Substitutions in an antibody Fv against a DUF3859 protein

The target was a DUF3859 domain-containing protein from Xanthomonadales, possibly a single domain of it.

Target sequence: MSSIPLAAIKWHDLPASDIRIAETGISLVIAPYNEASCSYEPRVLRITNAQTISFNMTGTVSAKDLSSMEISTFTYSTAPSGRITGTIGLLPGQAGFWELSFSDAQWELTDA

Starting Fv, with the heavy and light chains each numbered sequentially: VH: EVQLLESGGDLIQPGGSLRLSCAASGVPLSKYKMSWVRQAPGKGLEWVSIIRSDGDIYYADSVKGRFTISRDNSKNTLYLQMHSLRAEDTAVYYCARVFNGFLMYVWGKGTTVTVSS VL: DIVMTQSPSFLSASVGDRVTITCRASQGISNFLAWYQQKPGKAPKLLIQAASTLQSGVPSRFSGSGSGTEFTLTISSLQPEDFATYYCQQYIAPPATFGQGTKVEIK

Backbone model:
Amino acid sequence: MSSIPLAAIKWHDLPASDIRIAETGISLVIAPYNEASCSYEPRVLRITNAQTISFNMTGTVSAKDLSSMEISTFTYSTAPSGRITGTIGLLPGQAGFWELSFSDAQWELTDA
Amino acid sequence: EVQLLESGGDLIQPGGSLRLSCAASGVPLSKYKMSWVRQAPGKGLEWVSIIRSDGDIYYADSVKGRFTISRDNSKNTLYLQMHSLRAEDTAVYYCARVFNGFLMYVWGKGTTVTVSS
Amino acid sequence: DIVMTQSPSFLSASVGDRVTITCRASQGISNFLAWYQQKPGKAPKLLIQAASTLQSGVPSRFSGSGSGTEFTLTISSLQPEDFATYYCQQYIAPPATFGQGTKVEIK
């Protein structure tokens, strides 16, 4: 039992880093805020076997921004199978905006 | 490219009230976390307050009940309303754009508050 | 509250010296550690985030290392413009807390 439910996370304003897109899927490190400990706690989110993946970038994203972003929003819907379709909005340190969208994907959220 | 400009610092007597403003350009404040950080003369940095993008607000214990952070998204301006001012509130007050938790990513130029008889 | 302790509080050095400043957190903060530079009469400037990631425009002579509770800022060859006060900050939890500062002065 290692996967944390997506619904347990308050997604806005979370640190995001180590964003990777590869044949095996998409992964990123997020740092959910734990109200009980009053601190951020790093986790790994993996999105795999998506039917589609798309990216939309506004503004300039530097190489250093790819290692350090902040989640603006994460909207998703869950199929009866447990697969998800959704969009992660990401803010770089500089001005700009990046949307990462996927459809009908498997997912896993574990300790970092 | 993000620029923050504080104003409203003044000389004020103990017990007085003052409102600081932080005008932002190059970015809409509604998308960001914003904070006030202060520095007493010759001293280090002390966090004062933060307002998160969803409206959650946190204060340092030293200012709770006396200071109120707020923002006006239509004016792209952050505020710090200060009441019941004390000599120990004397400091340069900086506004900051917060990023990745509580990181003070971009700082304003500062505005000076002096609380003195 | 997470207490941040810097060492040393003062450092006297010559141009060209290698300078090391340490910062200790009272509890684990992972890599949520920032370093700031502040020159007299100016606002702090972010140098390093995530313990070791240099901000754009920061000279490569600056480097950061560490994780957990122990962190260092290193200036490999001190330049005249590097004489300033340096602060570390944890940013994992409120209240955000800073080290007391390290003033780097000309010998």
């Amino acid at each position: 039992m290692s996967s944390i439910p997506l619904a347990a996370i308050k997604w806005h304003d979370l640190p995001a880093s180590d964003i990777r897109i590869a044949e095996t899927g998409i992964s990123l490190v997020i740092a959910p805020y734990n109200e009980a400990s009053c601190s951020y706690e790093p986790r790994v989110l993996r999105i795999t076997n998506a039917q589609t993946i798309s990216f939309n970038m506004t503004g300039t994203v530097s190489a250093k921004d790819l290692s350090s972003m902040e989640i603006s929003t994460f909207t998703y819907s869950t199929a009866p199978s447990g697969r998800i379709t959704g969009t992660i909005g990401l803010l770089p340190g500089q001005a700009g905006f990046w949307e990462l969208s996927f459809s009908d994907a498997q997912w896993e959220l574990t300790d970092a | 490219e993000v620029q923050l400009l504080e104003s409203g610092g003044d000389l004020i007597q103990p017990g007085g009230s003052l409102r600081l403003s932080c005008a932002a350009s190059g970015v809409p404040l509604s998308k960001y976390k914003m904070s006030w950080v202060r520095q007493a003369p010759g001293k280090g940095l002390e966090w004062v307050s933060i307002i998160r993008s969803d409206g959650d607000i946190y204060y340092a214990d030293s200012v709770k009940g006396r200071f109120t952070i707020s923002r006006d998204n239509s004016k792209n301006t952050l505020y710090l309303q200060m009441h019941s001012l004390r000599a120990e509130d004397t400091a340069v007050y900086y506004c900051a754009r917060v990023f990745n938790g509580f990181l003070m990513y971009v700082w304003g130029k500062g505005t000076t508050v002096t609380v003195s008889s | 509250d997470i207490v941040m302790t810097q060492s040393p509080s003062f450092l006297s050095a010559s141009v060209g010296d290698r300078v090391t400043i340490t910062c200790r957190a009272s509890q684990g903060i992972s890599n949520f550690l920032a370093w700031y530079q502040q020159k007299p009469g100016k606002a702090p400037k972010l140098l390093i985030q995530a313990a070791s990631t240099l901000q754009s425009g920061v000279p490569s002579r600056f480097s950061g290392s560490g994780s957990g509770t122990e962190f260092t800022l290193t200036i490999s060859s001190l330049q005249p413009e590097d004489f300033a006060t340096y602060y570390c900050q944890q940013y994992i939890a409120p209240p955000a807390t800073f080290g007391q500062g390290t003033k780097v002065e000309i010998k």

All structures and changes in binding were computed, and none was checked by experiment.

The first variant, heavy F102Y/light L54A, was predicted to bind about as tightly as the starting design, which remained the incumbent. That design had no reliable pose to compare with. In the variant, heavy Y102 in CDR-H3 made no lasting contact, while light A54 in CDR-L2 hydrogen-bonded to the target's K64 through its backbone.

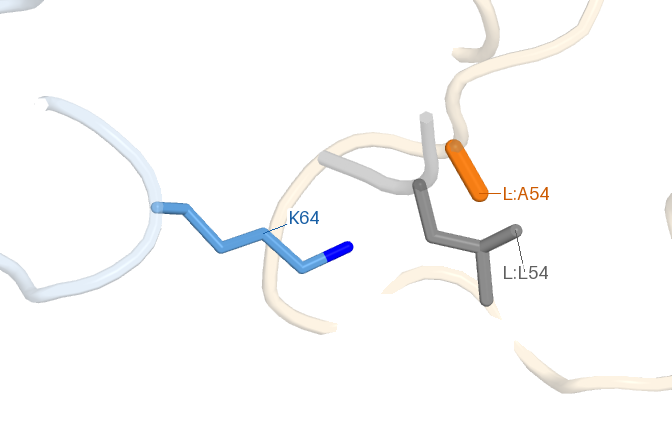
Light L54A near the target's K64, with the old side chain gray, the new one orange and target residues blue. Dashes in these pictures mark polar contacts in a single prediction; the text goes by what most predictions agree on, which may be fewer bonds.

The light Q49I/L54W substitutions left predicted affinity about unchanged and were not kept. Light I49, in the framework, only grazed the target's S68. Light W54 made a backbone hydrogen bond to the target's K64, as alanine had, suggesting that side-chain size mattered little there.

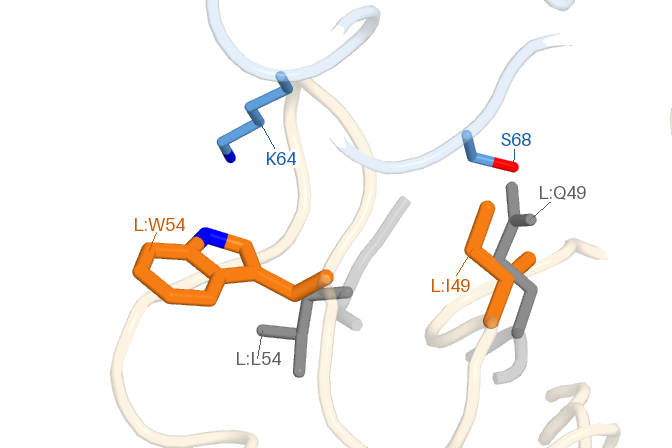
Light Q49I/L54W with the target's K64 and S68.

Heavy Y58R left the Fv an equally good binder in the model, and the incumbent stayed. The CDR-H2 arginine formed a salt bridge with the target's E35. Exposed charge pairs often yield little, because both partners must give up water to meet.

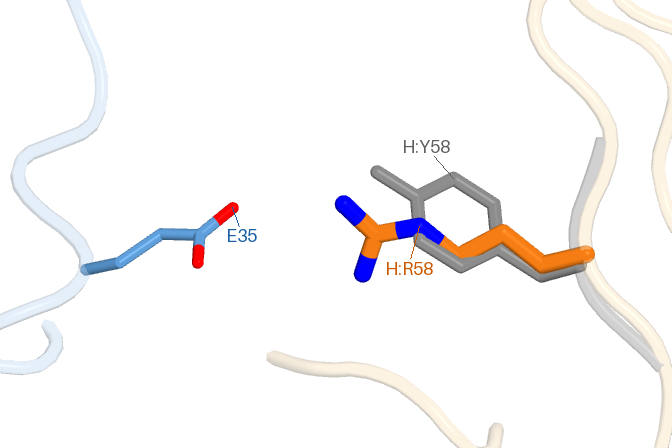
Heavy Y58R and the target's E35, with the old binder laid onto the new pose.

Predicted affinity for the light A93V variant went down, and it was dropped. Neither alanine nor the branched valine at this CDR-L3 position gave a dependable pose, so contacts could not explain the loss.

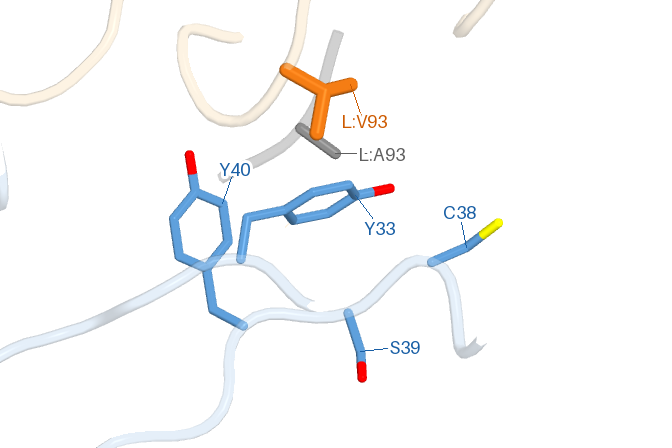
Light A93V with the target's Y33, C38, S39 and Y40.

The model indicated that heavy R97I/light F32G weakened the interface. The pair removed a charge from CDR-H3 and an aromatic ring from CDR-L1. With the pose still uncertain, the loss could not be assigned to either, and both were discarded.

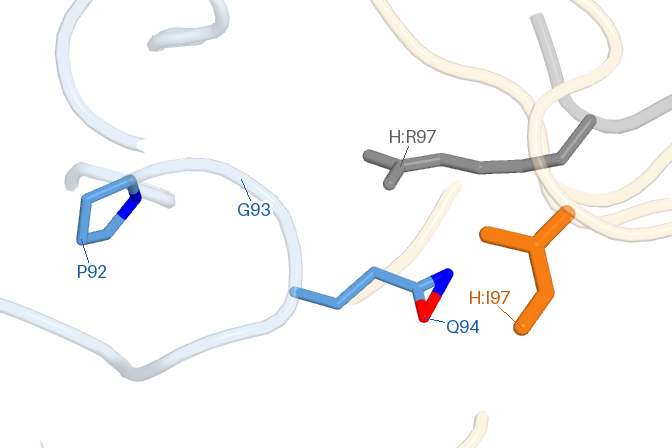
Heavy R97I with the target's P92, G93 and Q94.

With heavy F102K, predicted binding came out weaker than for the incumbent. A flexible, charged chain replaced a hydrophobic ring in CDR-H3, but no trustworthy pose emerged to show why that hurt. The phenylalanine stayed.

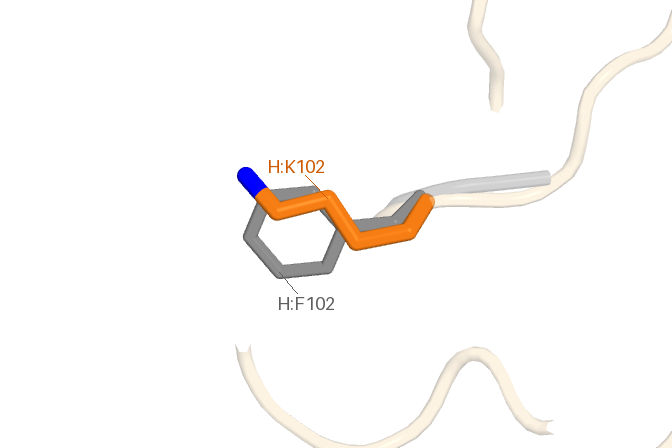
Heavy F102K, with the old binder laid onto the new pose and no target residue near enough to draw.

Next came light P94A, which was predicted to bind more tightly and became the incumbent. Where the pose had been unresolved, light A94 in CDR-L3 now formed a backbone-to-backbone hydrogen bond with the target's C38. Proline lacks an amide hydrogen and restricts the backbone, so removing it probably let the loop pair with this stretch of the target.

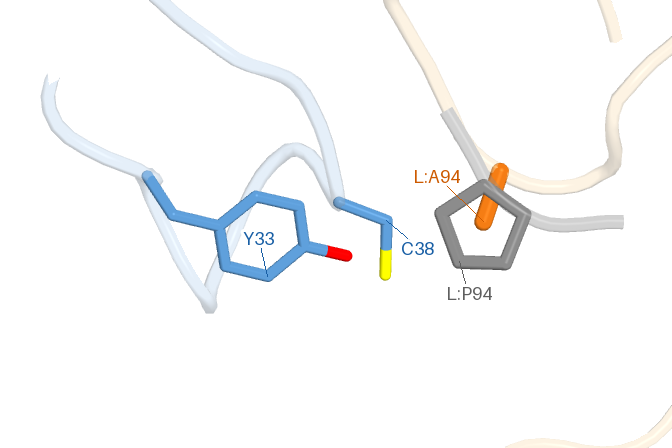
Light P94A with the target's Y33 and C38.

The heavy R52W substitution boosted predicted affinity and was carried forward. In CDR-H2, arginine had only brushed the target's H12, D13, Y33 and Y40. Tryptophan packed against the first three and hydrogen-bonded to Y40, its broad ring apparently suiting this partly aromatic patch. Elsewhere, heavy V27 gained packing on the target's A95, as did heavy K31 and Y32 on its L91. The improvement came despite losing the heavy D54 salt bridge to the target's K10 and the heavy Y58 hydrogen bond to its E35.

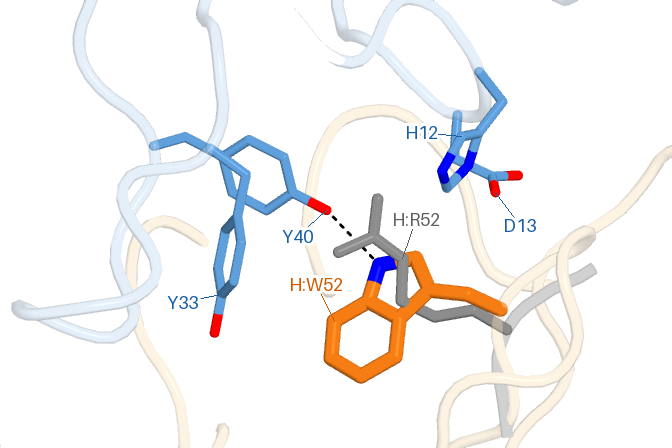
Heavy R52W with the target's H12, D13, Y33 and Y40.

Heavy F99Y/G101R left the Fv a far weaker binder in the model and was rejected. Heavy F99 had packed against the target's S68, M69, E70, P92 and G93, while heavy G101 lay lightly against its P15, Y40 and E70. The variant had no reliable pose. Either the added hydroxyl or the long arginine could have crowded this closely fitted part of CDR-H3.

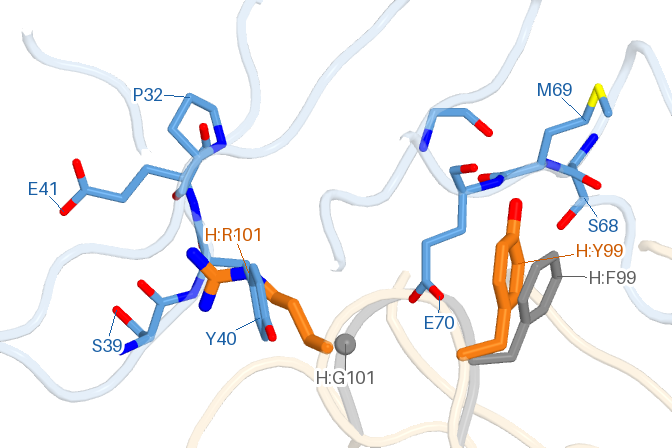
Heavy F99Y/G101R laid onto the earlier design's pose, with the target's A16, P32, S39, Y40, E41, S68, M69 and E70.

Predicted affinity for the heavy K33I/light S30F variant went up, making it the incumbent. Heavy I33 in CDR-H1 kept the lysine's packing on the target's D13 but gave up a hydrogen bond to that residue's backbone and a salt bridge to the target's E70. In CDR-L1, light F30 packed on the target's P42, which serine had scarcely reached. Light F32 also gained the target's P15, while heavy V27 and K31 lost their recent packing. Aromatic rings stack well on proline, which may explain the gain, although neither substitution was tested alone.

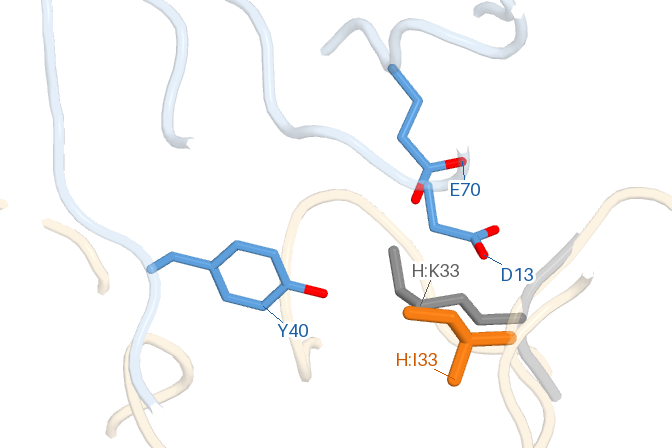
Heavy K33I with the target's D13, Y40 and E70.

According to the model, heavy N100F weakened the interface, so it was set aside. Like the asparagine, this CDR-H3 phenylalanine packed on the target's P15 and made a backbone hydrogen bond to its E70. It also reached the target's A16, S17 and S68, and light T53 gained packing on its K64. However, light F32 lost the target's P15, so the new ring may have displaced a more useful contact.

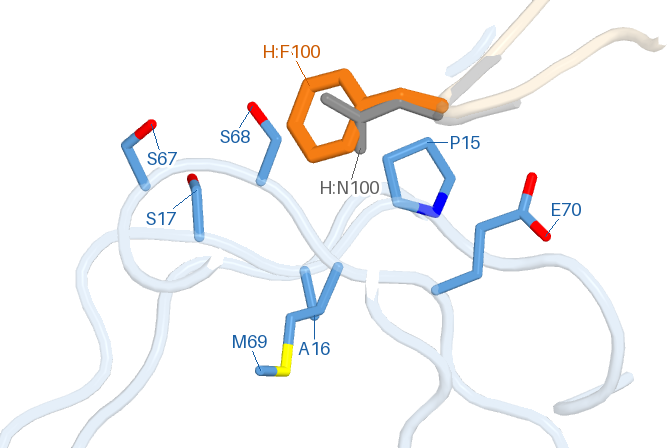
Heavy N100F with the target's P15, A16, S17, S67, S68, M69 and E70.

With light T53V, predicted binding came out weaker than for the incumbent, which stayed. Threonine and valine are similar in shape, and both only skimmed the target's S67 from CDR-L2. The contacts did not show why losing the hydroxyl mattered.

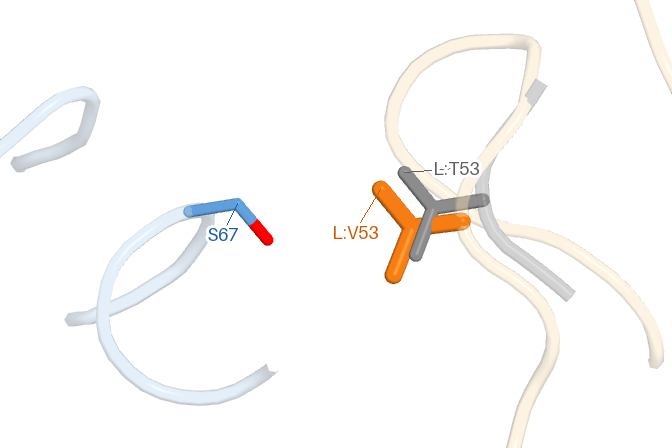
Light T53V with the target's S67.

Light F32Y was evaluated next, was predicted to bind more loosely and was not kept. Both rings packed on the target's P15 and P42, leaving no obvious cause. The hydroxyl may have been partly buried without a partner.

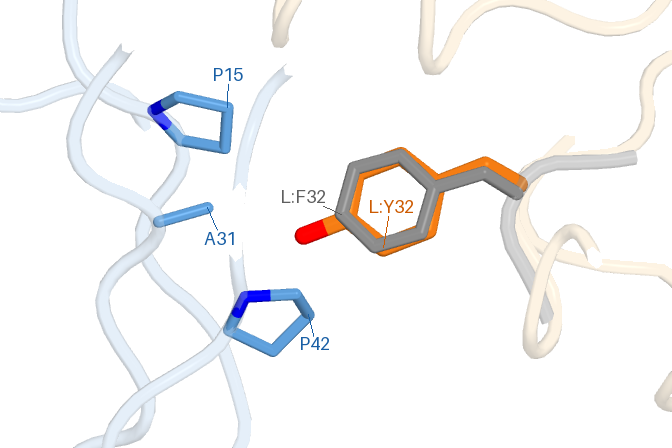
Light F32Y with the target's P15, A31 and P42.

The heavy Y32V/Y105L substitutions compromised predicted affinity and were discarded. In CDR-H1, the shorter valine lost the tyrosine's packing on the target's L91, whereas leucine in CDR-H3 still packed on its G93. The lost contact was the more visible cause, but the substitutions were not separated.

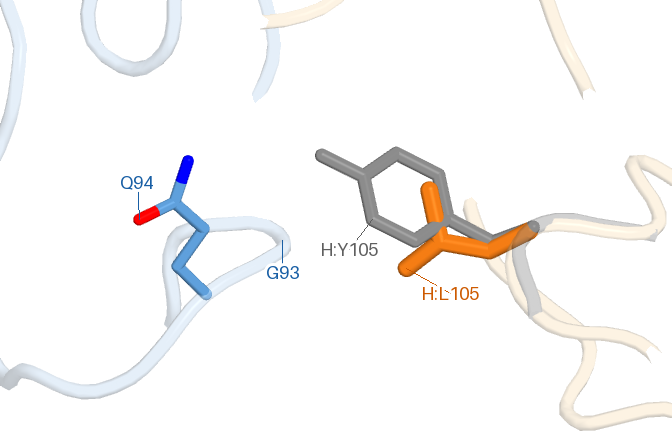
Heavy Y105L with the target's G93 and Q94.

Heavy I33H left the Fv a much weaker binder by prediction, and isoleucine stayed. Histidine still packed on the target's D13, but heavy W52 lost its packing on the target's D13 and Y33 and its hydrogen bond to Y40. A rigid ring probably disturbed the tryptophan in a way that the aliphatic chains of lysine and isoleucine had not.

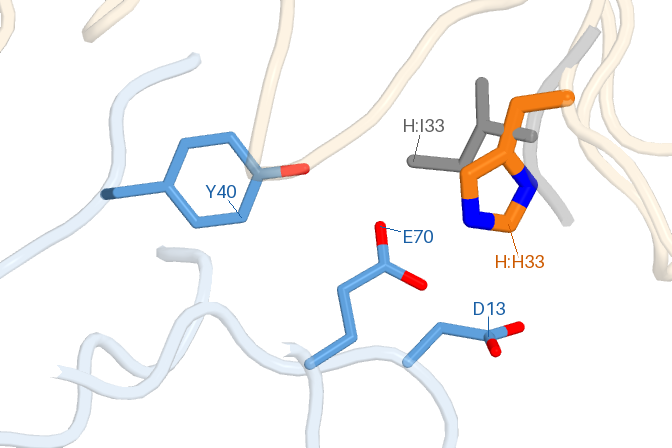
Heavy I33H with the target's D13, Y40 and E70.

Predicted affinity for the heavy D56A variant fell, and it was dropped. The CDR-H2 aspartate had formed a salt bridge with the target's K10 while lying near the like charge of its E35. Alanine removed both interactions and hardly reached K10, suggesting that the attraction had outweighed the repulsion.

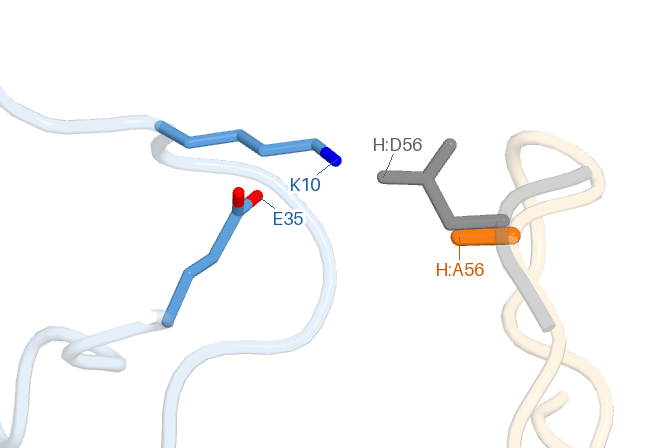
Heavy D56A with the target's K10 and E35.

The model indicated that heavy F102W greatly weakened the interface, and it was rejected. Phenylalanine had packed on the target's Y33 and Y40, but tryptophan kept only Y40. Heavy W52 lost its hold on both tyrosines, and heavy D54 lost a hydrogen bond to the target's H12 and came near the like charge of its D13. The larger ring apparently pushed CDR-H2 out of place. Together with the earlier tyrosine and lysine variants, this suggested a preference for a single aromatic ring.

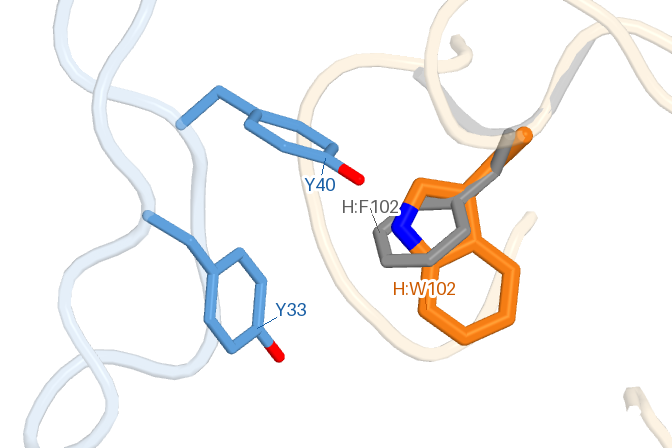
Heavy F102W with the target's Y33 and Y40.

With heavy N100F/light T53V, predicted binding came out weaker than for the incumbent, as it had for each alone. Heavy F100 kept its contacts with the target's P15 and E70 and spread onto A16, S17, S68 and M69. Light V53 went from skimming the target's S67 to packing on its K64. The broader contact rescued neither substitution, and the pair was dropped.

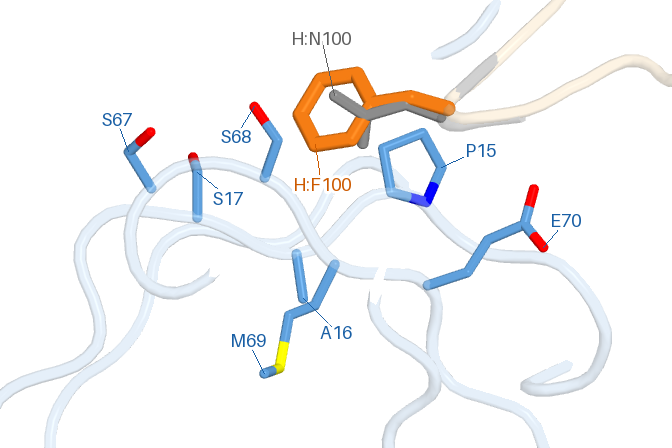
Heavy N100F with the target's P15, A16, S17, S67, S68, M69 and E70.

The best design therefore carried heavy K33I/R52W and light S30F/P94A. It was predicted to bind far better than the start, with moderate confidence in the modelled interface.

Final sequence: VH: EVQLLESGGDLIQPGGSLRLSCAASGVPLSKYIMSWVRQAPGKGLEWVSIIWSDGDIYYADSVKGRFTISRDNSKNTLYLQMHSLRAEDTAVYYCARVFNGFLMYVWGKGTTVTVSS VL: DIVMTQSPSFLSASVGDRVTITCRASQGIFNFLAWYQQKPGKAPKLLIQAASTLQSGVPSRFSGSGSGTEFTLTISSLQPEDFATYYCQQYIAAPATFGQGTKVEIK

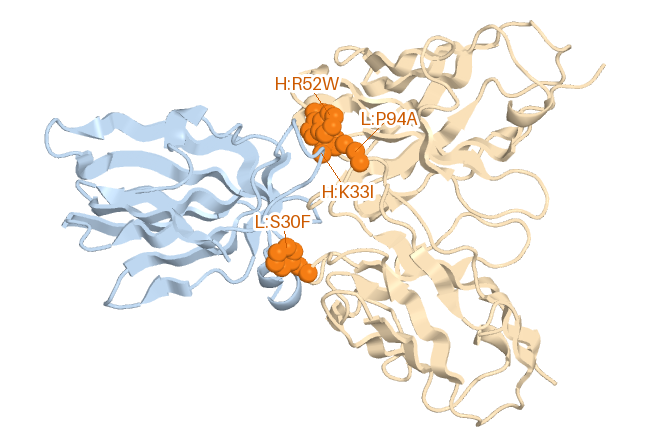
The final complex, with the target pale blue, the binder pale orange and side chains that differ from the start as orange spheres.

The predictions favored aromatic packing on this target. They supported tryptophan at heavy 52 against the target's H12, D13, Y33 and Y40, with phenylalanine at heavy 102 sharing the two tyrosines and an aliphatic residue at heavy 33 beside D13. Phenylalanines at light 30 and 32 covered the target's P42 and P15, heavy F99 lay across its S68 to E70, P92 and G93, and heavy Y32 met its L91.

Among polar contacts, they favored a CDR-L3 free to pair with the target's backbone, with alanine at light 94 bonding to C38 and light I92 to Y40. Aspartate at heavy 56 was worth keeping for the target's K10, as were asparagine at heavy 100 and threonine at light 53.

They disfavored extra bulk at heavy 100 and 102, histidine at heavy 33, a hydroxyl on the light 32 ring, and enlarging heavy 99 and 101 together. An added salt bridge or a wider footprint did not by itself improve predicted binding, and substitutions that dislodged heavy W52 were among the most costly.